Side-chain substitutions in a minibinder against an ArsR/SmtB family metalloregulator

A lone histidine stands among the leucines and phenylalanines of the binding site on this target, a bacterial metalloregulator of the ArsR/SmtB family of transcription factors. A 78-residue minibinder was altered against this site in successive trials, each made on and compared with the best design so far, termed the reference. All structures and effects on binding were computational predictions, and none was measured.

Target sequence: MYIYADIIWIFIIMDKETKILKVLSESNRLRLAILLAREGEVCVCQLAAAVDEPEYKVSRHLGIMRAAGLVTARREGTWMYYTLAEPSCPLQSHLIVFLKTGFNSHPTVKADRKLLKQVKCRT

Starting binder sequence: GEESEENLSPEEKLRRRAKRMLEEFLEYANTFIEIVAAYMMDLAENGGSEKEVKGASEVMDLLLKIRKIIQAALAKLQ

In the starting model, the histidine, target H94, formed a hydrogen bond with binder E58 and lay against binder V59 and L62, all on the binder's second helix. That helix continued past target M14 and I10 to a salt bridge between binder K76 and target D6. The first helix ran in the opposite direction, from target Y4 to target F98, presenting the aromatic side chains of binder F25, Y28, F32 and Y39.

1. The substitution L77→I, near the end of the second helix, left predicted affinity about the same. The leucine had rested against target I7; isoleucine kept that contact and also reached target I3, while binder F32 picked up target L30. Either isomer appeared to suit this nonpolar patch, and the starting design remained the reference.

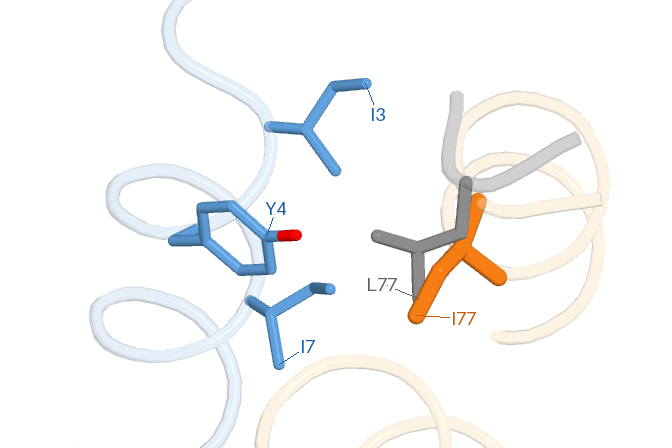
Binder L77→I with target I3, Y4 and I7, showing the old side chain in gray, the new one in orange and the target's residues in blue. The close-ups each come from a single predicted structure, whose polar contacts are dashed; the text counts only contacts that most of the models share.

2. E52→L, on the second helix, was computed to be roughly neutral. The glutamate had only grazed target T101 and N104, whereas leucine settled against T101. Elsewhere, binder I35 gained target F98 and F103 and binder F32 gained target L30, but binder V59 lost target F98. The rearranged packing brought no evident net benefit, and E52 was retained.

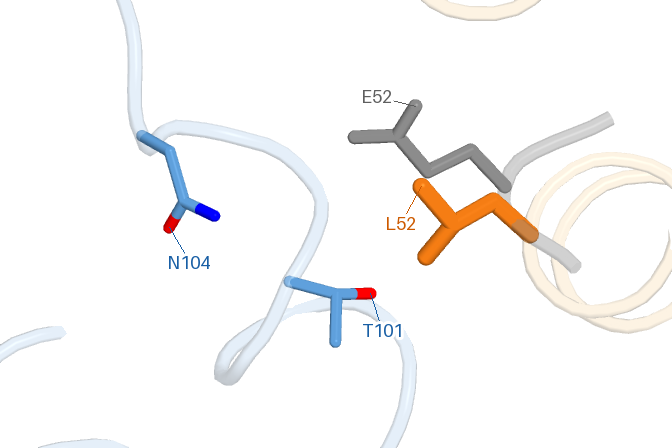
Binder E52→L beside target T101 and N104.

3. With Y28→Q, on the first helix, predicted affinity fell. The tyrosine had lain against target L21 and K22, but the variant could not be placed reliably, so its contacts were unknown. Glutamine may have given up the ring's packing without supplying a useful interaction in return. The substitution was discarded.

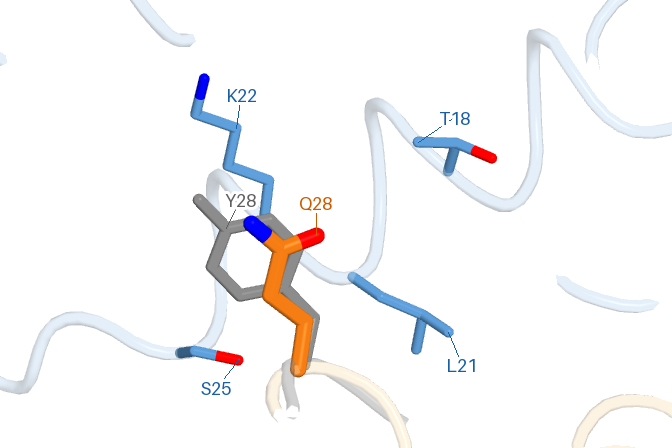
Binder Y28→Q with target T18, L21, K22 and S25.

4. V59→W, on the second helix, was predicted to destabilize the complex. Valine had sat among target H94, L95 and F98, and no dependable binding arrangement emerged for the tryptophan variant. Its fused rings were possibly too large, or unsuitably shaped, for the space between these residues. The reference was unchanged.

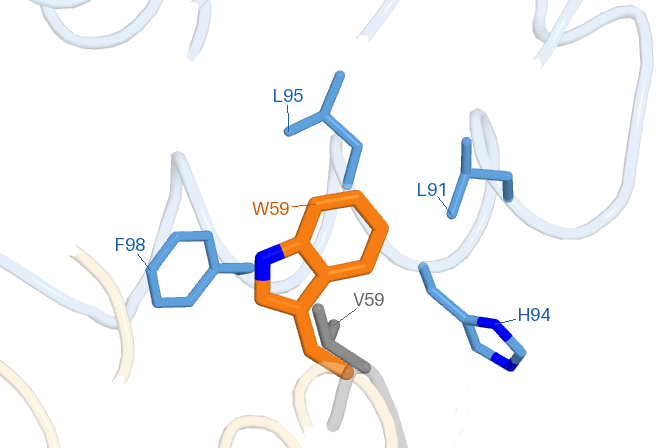
Binder V59→W among target L91, H94, L95 and F98.

5. F32→E, on the first helix, was computed to be strongly unfavorable. The phenylalanine had occupied a hydrophobic patch formed by target L21, L24 and L95, and without it the binder's placement became uncertain. A carboxylate is costly to remove from water, and leucine side chains offer no compensating hydrogen bonds, which probably accounted for the large penalty. F32 was kept.

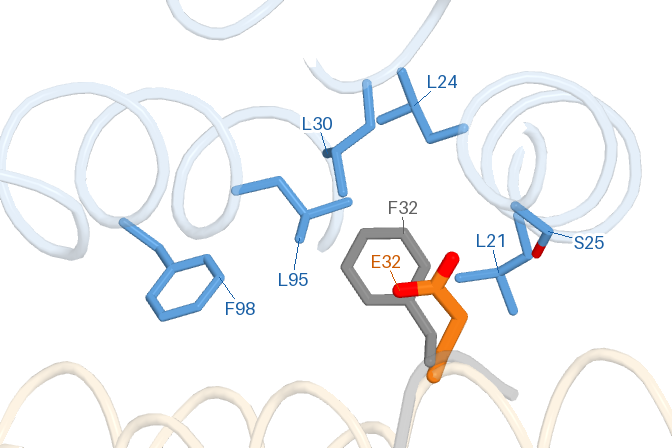
Binder F32→E, superimposed on the earlier design's pose, with target L21, L24, S25, L30, L95 and F98.

6. Predicted affinity fell sharply with F32→R. Arginine replaced the same ring against target L21, L24 and L95, and again the modelled complex was too uncertain to interpret. Since both charges fared badly, the likely problem was the exchange of a hydrophobic group for a charged one, whatever its sign. The reference stood.

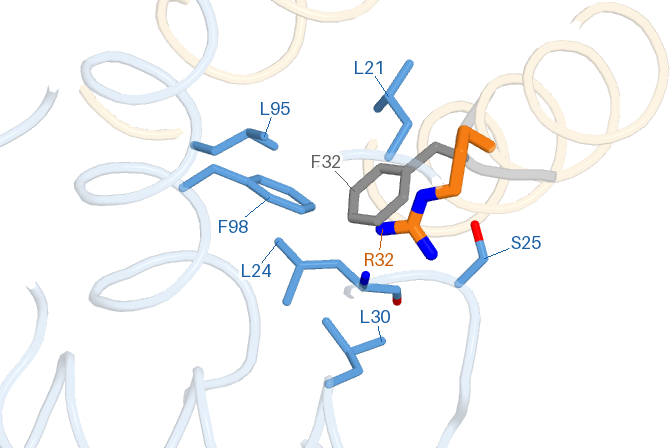
Binder F32→R, overlaid on the earlier design's pose, with target L21, L24, S25, L30, L95 and F98.

7. A29→R, on the first helix, was computed to be unfavorable. Alanine had made only marginal contact with target L21, and the variant gave no trustworthy geometry. A long, charged side chain may have crowded the interface or the binder's own helices, although the contacts could not establish this. Alanine stayed in place.

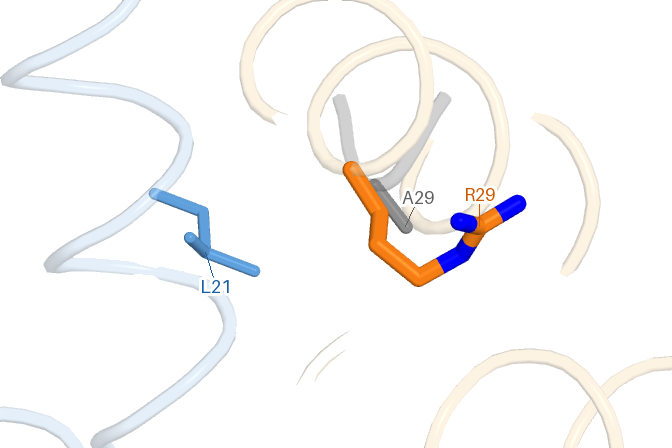
Binder A29→R next to target L21.

8. L14→E, early in the first helix, made little difference to predicted affinity. Leucine had leaned on target Y4, whereas glutamate merely brushed target M1, Y4 and I8, and the backbone hydrogen bond from binder E11 to target Y4 disappeared. Tolerance of these losses suggested that this end of the interface contributed little. The substitution was not carried forward.

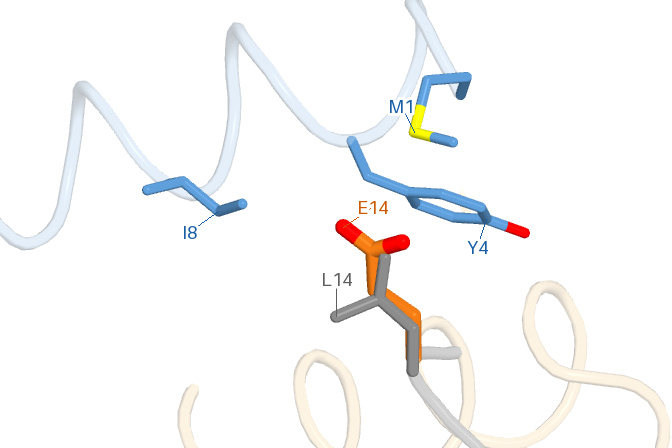
Binder L14→E with target M1, Y4 and I8.

9. G55→A, on the second helix, was predicted to stabilize the complex. Glycine had made no consistent contact with the target, but the added methyl group met target V97, and binder F32 gained target L30. Alanine also favors helical structure more than glycine does, so the benefit may have come from both packing and a steadier helix. This variant became the reference.

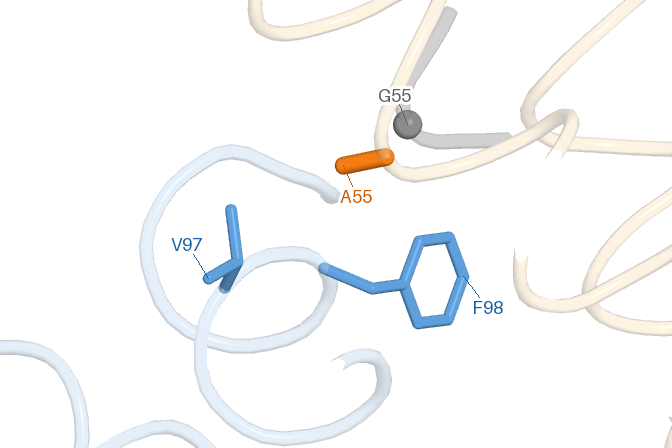
Binder G55→A beside target V97 and F98.

10. At the same position, A55→V lowered predicted affinity. Valine kept the contact with target V97 and added target F98, but binder V59, one turn along the helix, lost target L95. The branched side chain may have held the helices slightly apart, and it is also less suited to a helix. Of the residues tried here, alanine seemed the best fit, and it was retained.

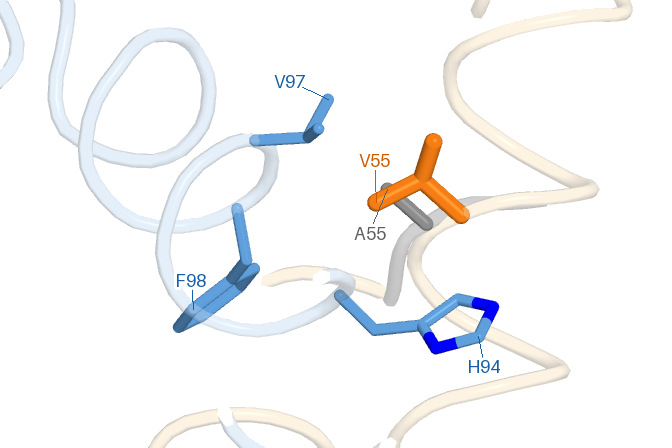
Binder A55→V with target H94, V97 and F98.

11. With V59→F, predicted affinity rose sharply. Phenylalanine preserved the valine's contacts with target H94, L95 and F98 and extended to target L91. Around it, binder I35 gained target F98, binder Y39 gained target T101 and binder I66 gained target L91, while binder F32 lost target L30 and L95 and binder A55 lost target V97. A single flat ring plausibly filled a hollow that valine underfilled and tryptophan could not fit, though tryptophan had been tested before G55→A. The new reference carried both A55 and F59.

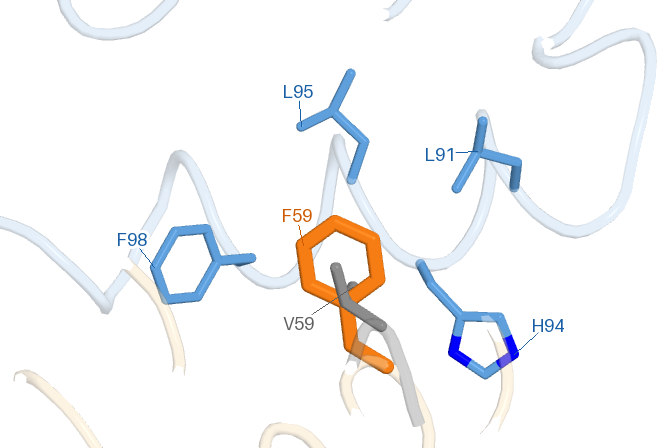
Binder V59→F among target L91, H94, L95 and F98.

12. F32→I was predicted to leave the stability of the complex essentially unchanged. Isoleucine touched target L21 and L24, just as phenylalanine had in the reference. Binder T31 gained target S25 and binder L63 gained target L91, whereas binder E11 lost target Y4 and binder F25 lost target E17. Set beside the charged variants, this result implied that the position needed hydrophobic bulk but not necessarily a ring, at least with F59 present. The reference kept F32.

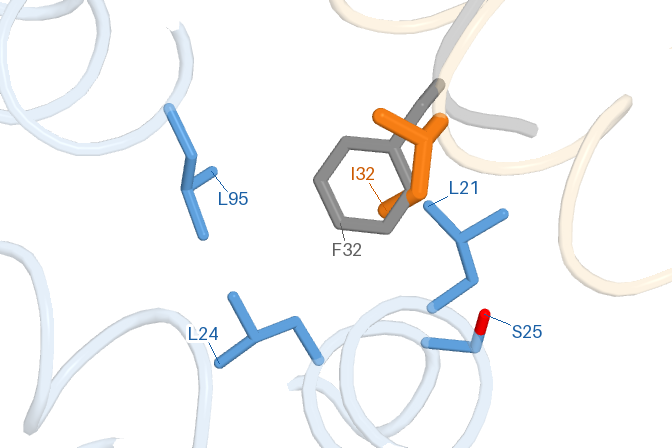
Binder F32→I with target L21, L24, S25 and L95.

13. I35→V, on the first helix, had no appreciable effect on predicted affinity. Although smaller by one carbon, valine maintained the isoleucine's contacts with target F98 and F103. The extra carbon therefore appeared dispensable against these rings, but removing it offered no advantage, and I35 remained.

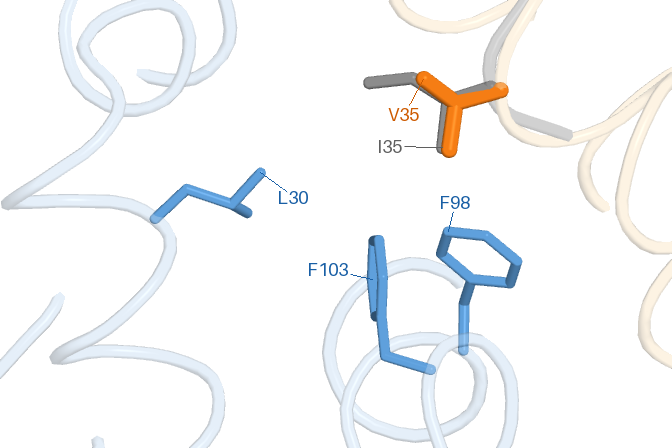
Binder I35→V with target L30, F98 and F103.

14. Y28→D was computed to be favorable. Tyrosine had lain across target L21, K22 and S25; aspartate still contacted L21 and K22 and formed a hydrogen bond with S25. Binder F32 also regained target L95, and binder E11 lost its packing against target Y4. The short carboxylate may have been well placed for the serine hydroxyl and attracted by the nearby lysine, although no salt bridge was seen. The longer, neutral glutamine might have lacked these advantages, but it had been tested on the starting design, so the comparison was indirect. D28 joined the reference.

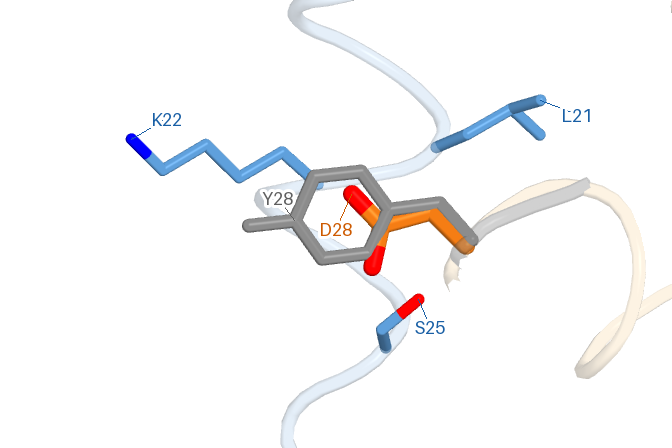
Binder Y28→D beside target L21, K22 and S25.

15. I66→F, on the second helix, was predicted to destabilize the complex. Isoleucine had bridged target M14 and L91, whereas phenylalanine kept M14 and exchanged L91 for the charged target E17. On the first helix, binder F25 shifted from target M14 and E17 to target F11, which binder L22 lost. New contacts of binder A18 with target I7 and binder K76 with target D6 evidently did not compensate. The ring probably displaced its neighbor F25, and the substitution was set aside.

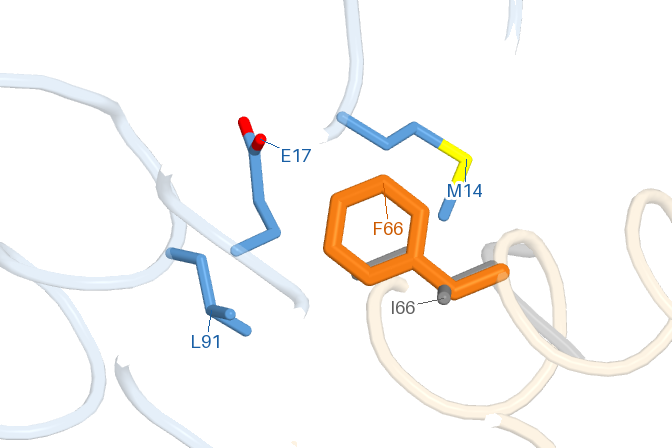
Binder I66→F with target M14, E17 and L91.

16. Predicted affinity held about level with Y39→S, on the first helix. Tyrosine had covered target F98, T101 and G102; serine kept F98 and formed a hydrogen bond with the backbone of G102. Binder E52 came against target T101 and hydrogen-bonded to target N104, and binder E11 recovered target Y4, while binder F32 lost target L95. The new polar interactions may have offset the loss of the ring. Y39 was retained.

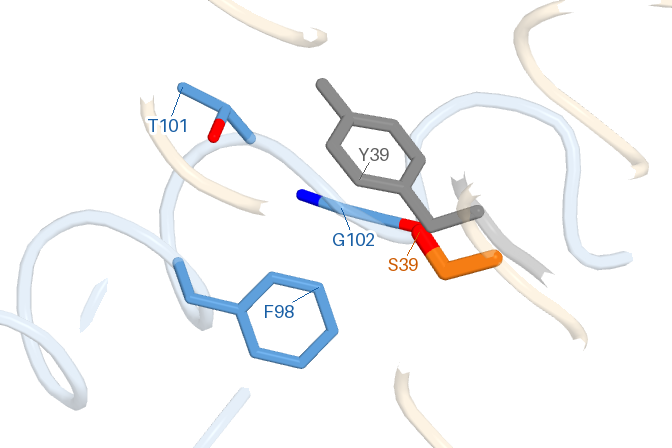
Binder Y39→S with target F98, T101 and G102.

The best design overall was the reference established in trial 14, which carried Y28→D/G55→A/V59→F. Its predicted affinity was far above that of the starting design, and its interface was modelled with confidence.

Final binder sequence: GEESEENLSPEEKLRRRAKRMLEEFLEDANTFIEIVAAYMMDLAENGGSEKEVKAASEFMDLLLKIRKIIQAALAKLQ

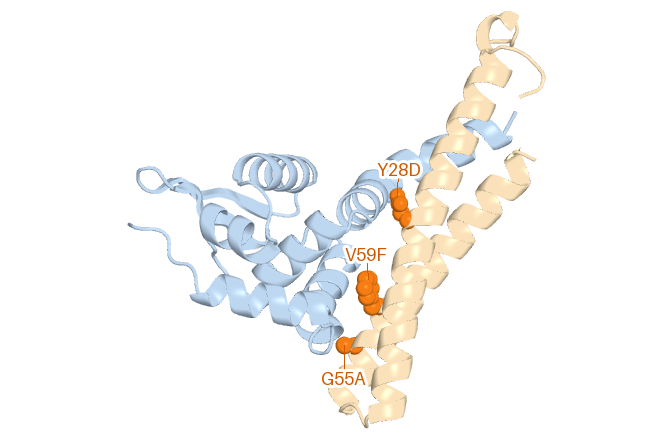
The whole final complex, with the target in pale blue, the binder in pale orange and the side chains of Y28→D/G55→A/V59→F as orange spheres.

Taken together, the predictions favored a binder with a closely fitted hydrophobic center. They preferred phenylalanine at binder position 59, against target L91, H94, L95 and F98, and a sizeable nonpolar residue, phenylalanine or isoleucine, at position 32, against target L21 and L24. Around this center they favored alanine at position 55, isoleucine over phenylalanine at position 66, and aspartate at position 28, within hydrogen-bonding reach of target S25. Binder positions 14, 35, 39, 52 and 77 each tolerated the one alternative tried, without gain.

The predictions disfavored charge of either sign at binder position 32, arginine at 29 and glutamine at 28, as well as the extra bulk of valine at 55, tryptophan at 59 or phenylalanine at 66. Added contacts alone were a poor guide: the side chains computed to be favorable appeared to be those whose size and polarity matched the adjoining target surface.